# Designing a nanobody against a DUF1508 domain-containing protein

Target, a DUF1508 domain-containing protein: MINTDDTLRCTQGNDFYTEGKIYKVGRIVNNKHFQILTDNNTDHWYATLDDKGIYVSFDSEVADTKRACFEKINELSNDC

Starting nanobody binder, numbered sequentially along the chain: EVQLLESGGGLVQPGGSLRLSCAASGRTVSELILAWFRQAPGKERELVSEIDSDGSTSYADSVKGRFTISRDNSKNTLYLQMNSLKPEDTAVYYCNALLIVGDEVYEYWGQGTLVTVSS

Modelled complex:
């Protein structure tokens, strides 16, 4: 269960998230979608939680960057 | 693609009421997760209320019982009825929309409307 202000470790980085860094959860949209804040907590992208894990994906129209992946602190990561 | 235009802000005395409107275009409001946020001077923007595409609503504890979120599909408009207003409710109020397509969440904001609650 993901809640606002939870912390996640980035396990695969991209242009917006750095592998190894800790990021804060922002707005919870529903049981599948929520914000992960970026560096300095000044911006955000929306993550998806499903059986592949926690990840931020982009369509080509939004950004040309790969998926970023995350894990809850104290939980093992899934294949994202 | 989605455009949001807020209206209805203004100056009101404590205990008064206002109704905010957010006219949407580009998508129907029933396709969207809609919300009101507010930002008071010197504070972070906070979620006030949300209405999901299925009509489910939620409220911040500070406004429960006083504010009511609703939408009118025929007018493609989101509303916030604010009753029993307090000086603490003074803020710029923003309309927010989320559109979920597959694994992607698209977020849209209006320009904001100022609500001032003062004697």
């Amino acid at each position: 269960m993901i809640n606002t202000d939870d912390t996640l470790r980035c396990t695969q980085g991209n242009d917006f998230y750095t592998e190894g860094k800790i990021y804060k959860v922002g707005r919870i949209v529903n049981n599948k979608h929520f914000q992960i804040l970026t560096d300095n907590n000044t911006d955000h992208w929306y993550a998806t939680l499903d059986d592949k894990g926690i990840y931020v994906s982009f369509d080509s129209e939004v950004a040309d960057t790969k998926r970023a992946c995350f894990e809850k602190i104290n939980e093992l990561s899934n294949d994202c | 693609e989605v455009q949001l235009l807020e209206s209805g802000g203004g100056l009101v005395q404590p205990g008064g009421s206002l109704r905010l409107s957010c006219a949407a275009s580009g998508r129907t409001v029933s396709e969207l997760i809609l919300a009101w946020f507010r930002q008071a001077p010197g504070k972070e923007r906070e979620l006030v209320s949300e209405i999901d595409s299925d009509g489910s609503t939620s409220y911040a504890d500070s406004v429960k019982g006083r504010f009511t979120i609703s939408r009118d599909n025929s007018k493609n408009t989101l509303y916030l009825q604010m009753n029993s207003l307090k000086p603490e409710d003074t803020a710029v109020y923003y309309c927010n929309a989320l559109l979920i397509v597959g694994d992607e969440v698209y977020e849209y904001w209006g320009q904001g409307t100022l609500v001032t609650v003062s004697s």

All structures and binding effects described here were computed, and none was measured.

## Candidate 1

The first edit was V to Y at position 105, in CDR3, and it was predicted to reduce binding. Neither the starting design nor this candidate had a reliable pose on the target, so no contact could explain the effect of the larger, aromatic side chain. The starting design remained the baseline.

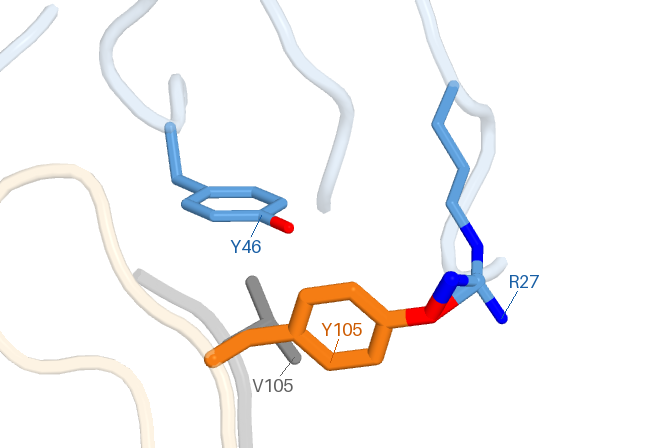
V to Y at position 105 near target R27 and Y46, with the old binder overlaid on the new pose (old side chain gray, new orange, target residues blue). Each close-up shows one of several predicted models, with close polar atoms joined by dashes; the text goes by what most predictions agree on, which may be fewer bonds.

## Candidate 2

Computationally, the binder carrying A to E at position 35, in CDR1, compared unfavorably with the baseline. A small side chain became an acidic one, but the binder's placement stayed uncertain and the cause could not be traced. A35 was kept.

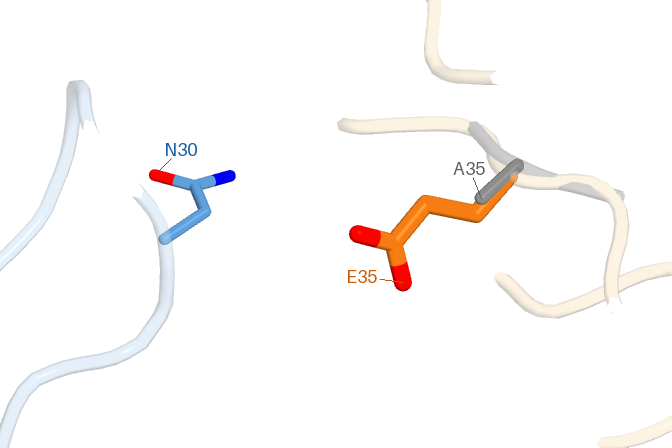
A to E at position 35 near target N30, with the old binder overlaid on the new pose.

## Candidate 3

When E to Q at position 107 was introduced into CDR3, predicted binding weakened. The edit removed a negative charge while nearly preserving shape, so the charge may have mattered, although there was no dependable pose to show a partner. E107 stayed.

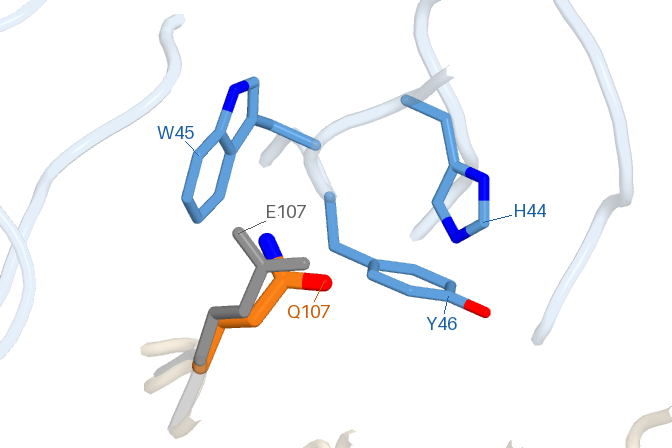
E to Q at position 107 near target H44, W45 and Y46, with the old binder overlaid on the new pose.

## Candidate 4

The edit I to T at position 100, also in CDR3, was a predicted regression from the baseline. Threonine is smaller and more polar than isoleucine, but with the complex still undefined, neither property could be tied to the loss. The edit was dropped.

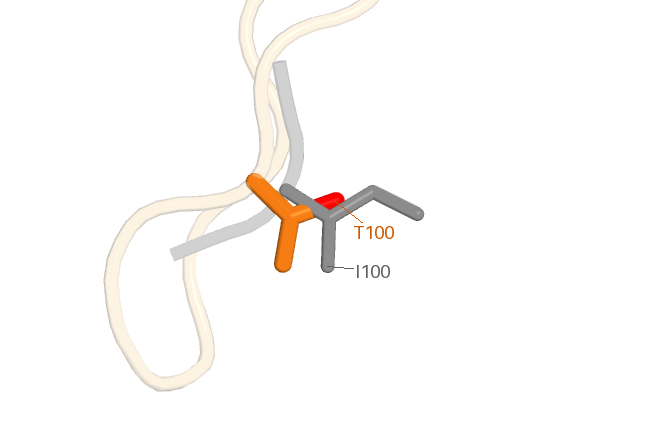
I to T at position 100, with the old binder overlaid on the new pose and no target residue near enough to draw.

## Candidate 5

With Y to K at position 106, in CDR3, the binder came out ahead in the prediction. A credible pose appeared, in which the lysine only grazed target E61. A positive charge plausibly suited the acidic stretch around target D59 and E61, though so faint a contact did not explain the gain. This candidate became the baseline.

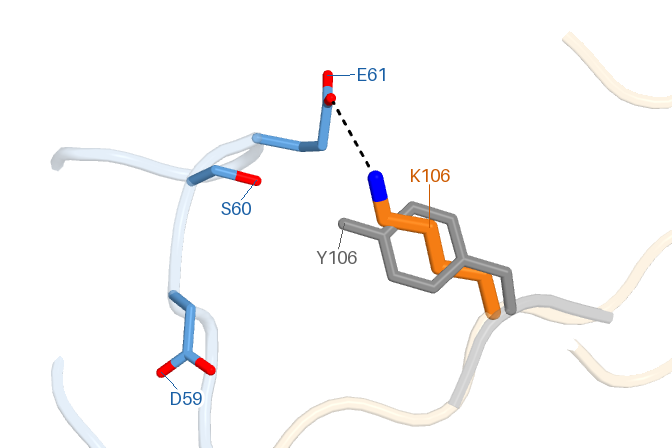
Y to K at position 106 with target D59, S60 and E61.

## Candidate 6

After V to I at position 105, predicted affinity was lower. Both side chains rested against target H33 and Y46, so the extra carbon reached no new partner. Meanwhile, the backbone hydrogen bond between binder D103 and target T48 disappeared, suggesting that the added bulk had nudged the loop. Valine was retained.

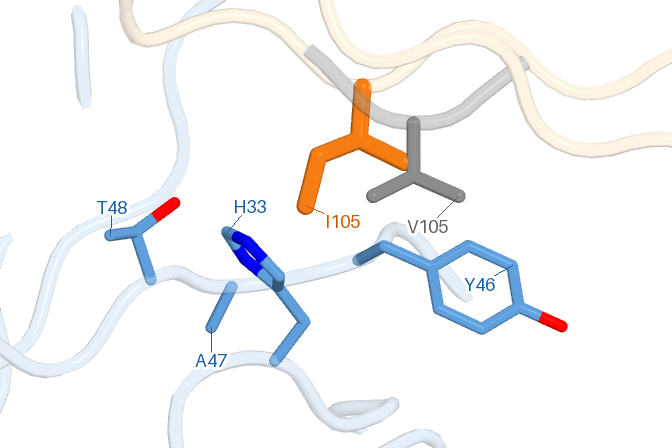
V to I at position 105 with target H33, Y46, A47 and T48.

## Candidate 7

Three CDR3 edits came together: I to L at position 100, D to A at position 103 and K to H at position 106. The prediction was reduced binding, and the pose became uncertain.

In the baseline, binder I100 had leaned on target H33, and K106 had brushed target E61. Binder D103 had made a backbone hydrogen bond to target T48, a salt bridge with K52, and both a hydrogen bond and packing with Y55, though it lay near the like-charged D50. Alanine could not supply those polar side-chain contacts, but no single edit could be blamed. None was kept.

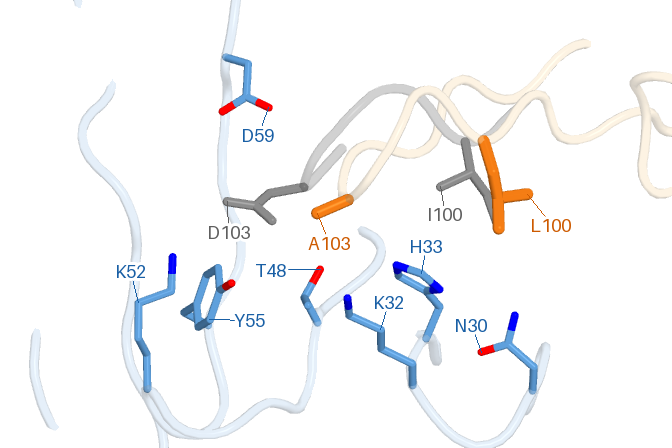
D to A at position 103 and I to L at position 100, overlaid on the earlier pose, with target N30, K32, H33, T48, K52, Y55 and D59.

## Candidate 8

Computationally, the binder carrying L to W at position 98, in CDR3, bound far less favorably than the baseline. The leucine had nestled against target V29 and Y46, whereas the tryptophan left no trustworthy pose. Its rigid double ring was probably too large for that space, and L98 stayed.

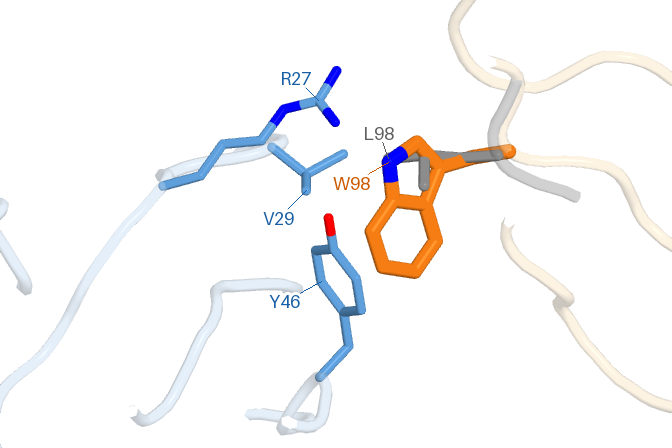
L to W at position 98, overlaid on the earlier pose, with target R27, V29 and Y46.

## Candidate 9

When E to I at position 104 was introduced into CDR3, predicted binding improved greatly. The glutamate had pressed against target D59, putting two negative charges together. Isoleucine lay across target S57, F58 and D59, so the gain likely combined relief of repulsion with broader packing. Next door, binder D103 traded its salt bridge with target K52 for a hydrogen bond to S57. This became the baseline.

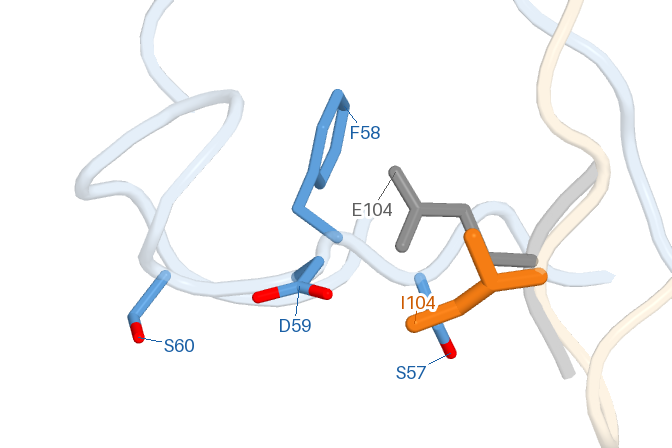
E to I at position 104 with target S57, F58, D59 and S60.

## Candidate 10

The edit I to H at position 33, in the binder's CDR1, was a predicted improvement. Both residues packed against target V29. The flat ring may have fitted that surface better, but the unchanged partner left the reason unclear. The histidine was carried forward.

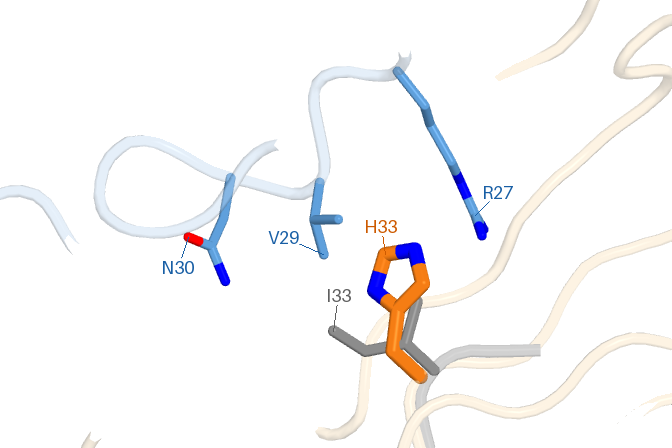
I to H at binder position 33 with target R27, V29 and N30.

## Candidate 11

With D to N at position 103, the binder came out about level with the baseline in the prediction. Asparagine preserved the backbone hydrogen bond to target T48 and the packing on T48 and Y55. It gave up the aspartate's hydrogen bond to target S57 and salt bridge with R67. Shape and backbone placement therefore seemed more important here than charge. The baseline kept D103.

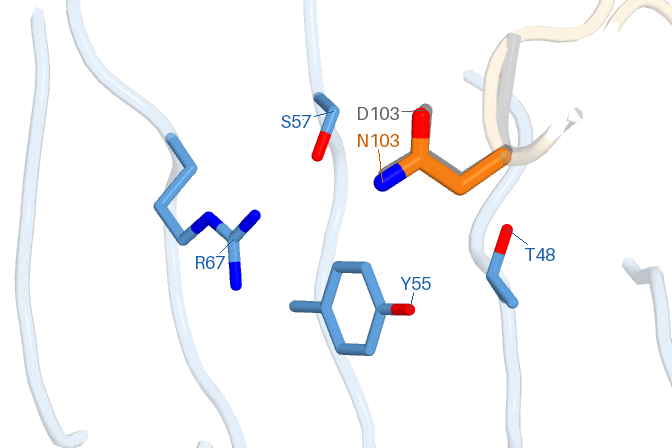
D to N at position 103 with target T48, Y55, S57 and R67.

## Candidate 12

After L to V at position 98, I to N at position 104 and V to L at position 105, predicted affinity was much lower. No reliable pose remained. Three hydrophobic contacts had been altered at once: binder L98 on target V29 and Y46, I104 on target S57 through D59, and V105 on target H33 and Y46. Shortening the first, making the second polar or enlarging the third could each have hurt. All were discarded.

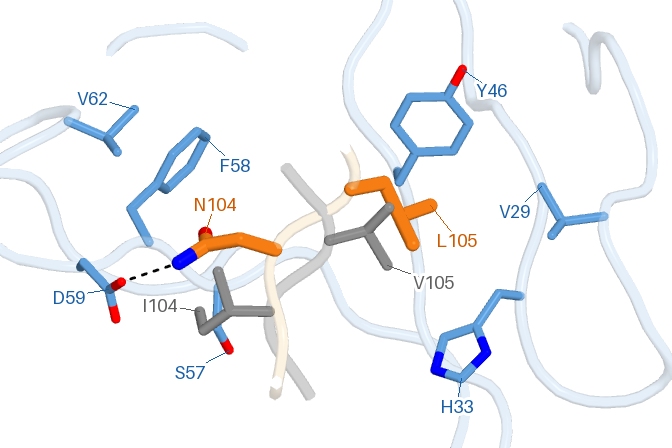
I to N at position 104 and V to L at position 105 with target V29, H33, Y46, S57, F58, D59 and V62.

## Candidate 13

This candidate combined S to D at position 56, I to V at position 104 and K to Y at position 106. The prediction was enhanced binding.

Position 56, in CDR2, had no stable contact with the target in either form. V104 still covered target S57 and F58 but no longer reached D59. Binder K106 had by then been packing on target D59 and forming a salt bridge with it; tyrosine hydrogen-bonded to D59 and packed on both D59 and V62. The ring's wider coverage may have helped, though the credit could not be divided. All three edits entered the baseline, restoring the original residue at 106.

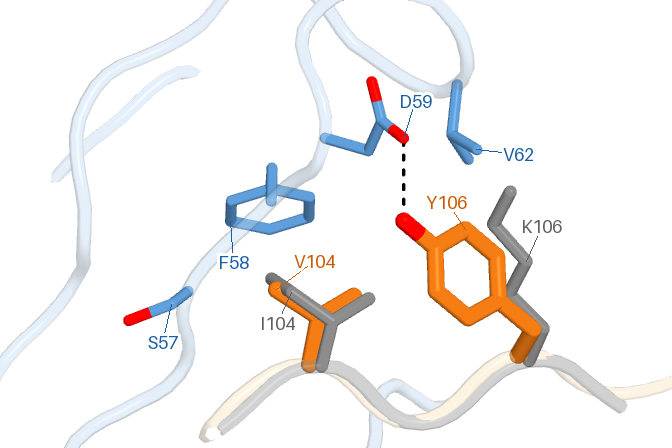
I to V at position 104 and K to Y at position 106 with target S57, F58, D59 and V62.

## Candidate 14

Computationally, the binder carrying T to I at position 57, in CDR2, bound comparably to the baseline. Neither residue engaged the target consistently, so the added hydrophobic surface apparently had nothing to meet. The binder kept T57.

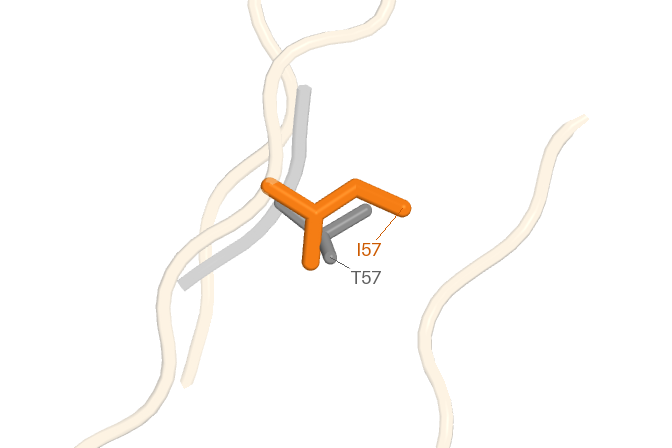
T to I at binder position 57, with no target residue near enough to draw.

## Candidate 15

When N to R at position 96 and Y to Q at position 106 were introduced into CDR3, predicted binding weakened sharply. The pose could no longer be trusted. Binder N96 had hydrogen-bonded to target R27, so an arginine there risked crowding and charge repulsion. Glutamine also lacked the ring that had covered target D59 and V62. Either edit could have been responsible, and neither was kept.

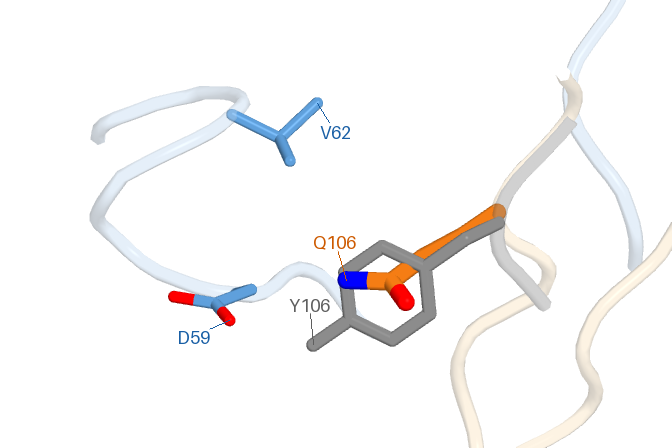
Y to Q at position 106, overlaid on the earlier pose, with target D59 and V62.

## Candidate 16

The edit V to F at position 105 was a predicted regression. Phenylalanine kept target H33 and Y46 and also reached A47, while binder D103 and V104 gained packing on target S57 and D59, respectively. However, binder L98 lost its contact with target R27, and D103 lost both its packing and its backbone hydrogen bond with target T48.

Isoleucine at 105 had broken that same bond, suggesting that extra bulk here shifted CDR3 and cost more than the new contacts returned. V105 stayed.

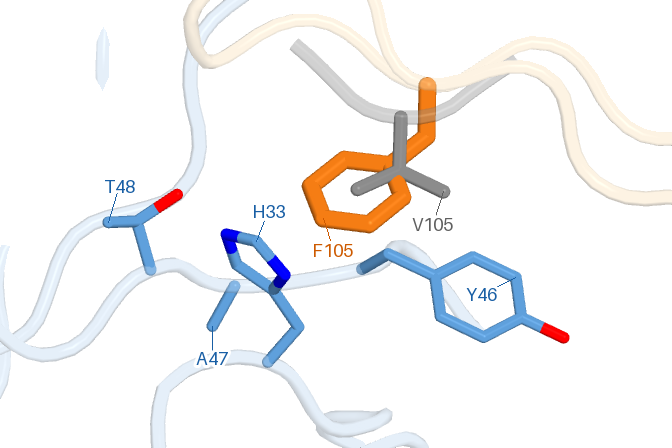
V to F at position 105 with target H33, Y46, A47 and T48.

## Candidate 17

With H to N at position 33, V to L at position 104 and Y to K at position 106, the binder came out far behind in the prediction. Binder N33 scarcely reached target V29, where histidine had packed. L104 added target D59 to its contacts with S57 and F58. K106 formed a salt bridge with target D59, but the tyrosine's hydrogen bond and its packing on D59 and V62 were gone. Lost packing plausibly outweighed the new charge pair, though no edit was isolated. The baseline stood.

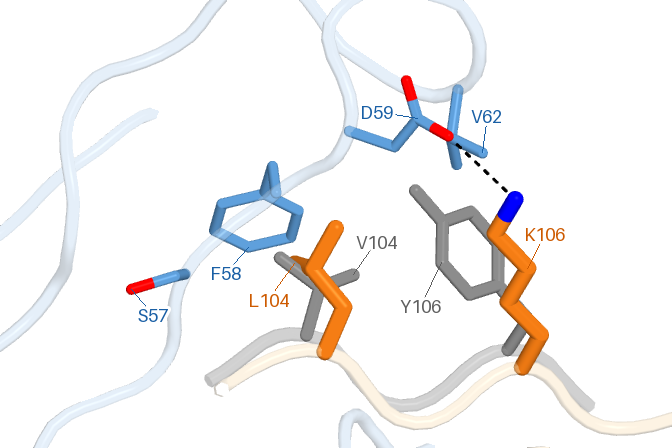
V to L at position 104 and Y to K at position 106 with target S57, F58, D59 and V62.

## Candidate 18

After L to A at position 98, V to L at position 104 and Y to H at position 106, predicted affinity was much lower. The binder had no dependable placement. Alanine was probably too short to replace leucine against target R27, V29 and Y46. The other edits reshaped the side chains that had met target S57 and F58 (position 104) and D59 and V62 (position 106), so the blame could not be assigned. All three were dropped.

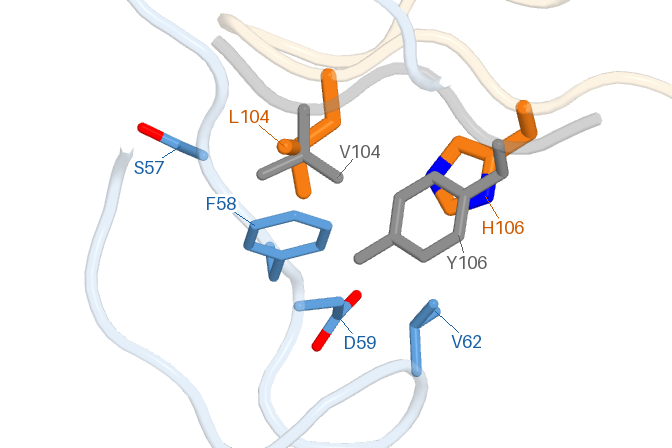
V to L at position 104 and Y to H at position 106 with target S57, F58, D59 and V62.

## Candidate 19

The edits were S to E at position 53, in CDR2, and V to I at position 104. The prediction was enhanced binding. Position 53 made no lasting contact with the target before or after, while isoleucine kept target S57 and F58 and regained D59. That extra packing was the more visible explanation, although an indirect effect of E53 could not be excluded. Both edits were kept.

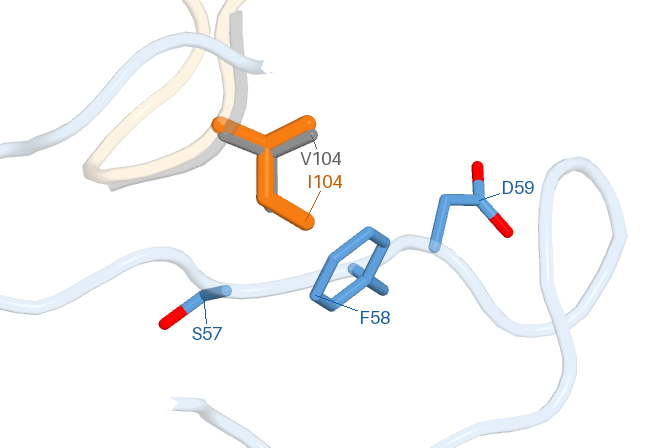
V to I at position 104 with target S57, F58 and D59.

## The final design and what the target favored

Candidate 19 was the best design overall: EVQLLESGGGLVQPGGSLRLSCAASGRTVSELHLAWFRQAPGKERELVSEIDEDGDTSYADSVKGRFTISRDNSKNTLYLQMNSLKPEDTAVYYCNALLIVGDIVYEYWGQGTLVTVSS

It had a confidently modelled interface and was predicted to bind far better than the start. Its net edits were I to H at position 33, S to E at position 53, S to D at position 56 and E to I at position 104.

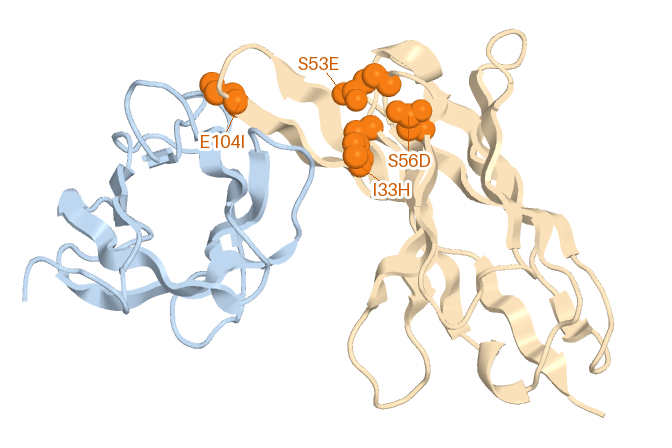
The whole final complex, with the target pale blue, the binder pale orange and side chains that differ from the start as orange spheres.

The predictions favored an interface carried mainly by CDR3, with closely fitted hydrophobic side chains. These were leucine at 98 against target R27, V29 and Y46, isoleucine at 100 against target H33, and a small valine at 105 against target H33 and Y46. Position 104, over target S57 through D59, did best with an uncharged residue branched near the backbone, especially isoleucine. Tyrosine at 106 offered both a hydrogen bond to target D59 and packing on V62. In CDR1, histidine at 33 was preferred against target V29.

Polar contacts completed the fit. Target R27 formed salt bridges with binder E50 and E107, hydrogen-bonded to N96 and packed against framework F37, although E50 and F37 were never varied. Binder E107 also hydrogen-bonded to target H44 and Y46, consistent with the preference for keeping it. Position 103 accepted aspartate or asparagine, both of which preserved the backbone hydrogen bond to target T48.

The predictions disfavored an acid at 104 beside target D59, anything tried that was larger than valine at 105, tryptophan at 98, glutamate at 35 and threonine at 100. Smaller residues at 98, leucine at 104 and arginine at 96 near target R27 also looked unfavorable, but were tried only alongside other edits.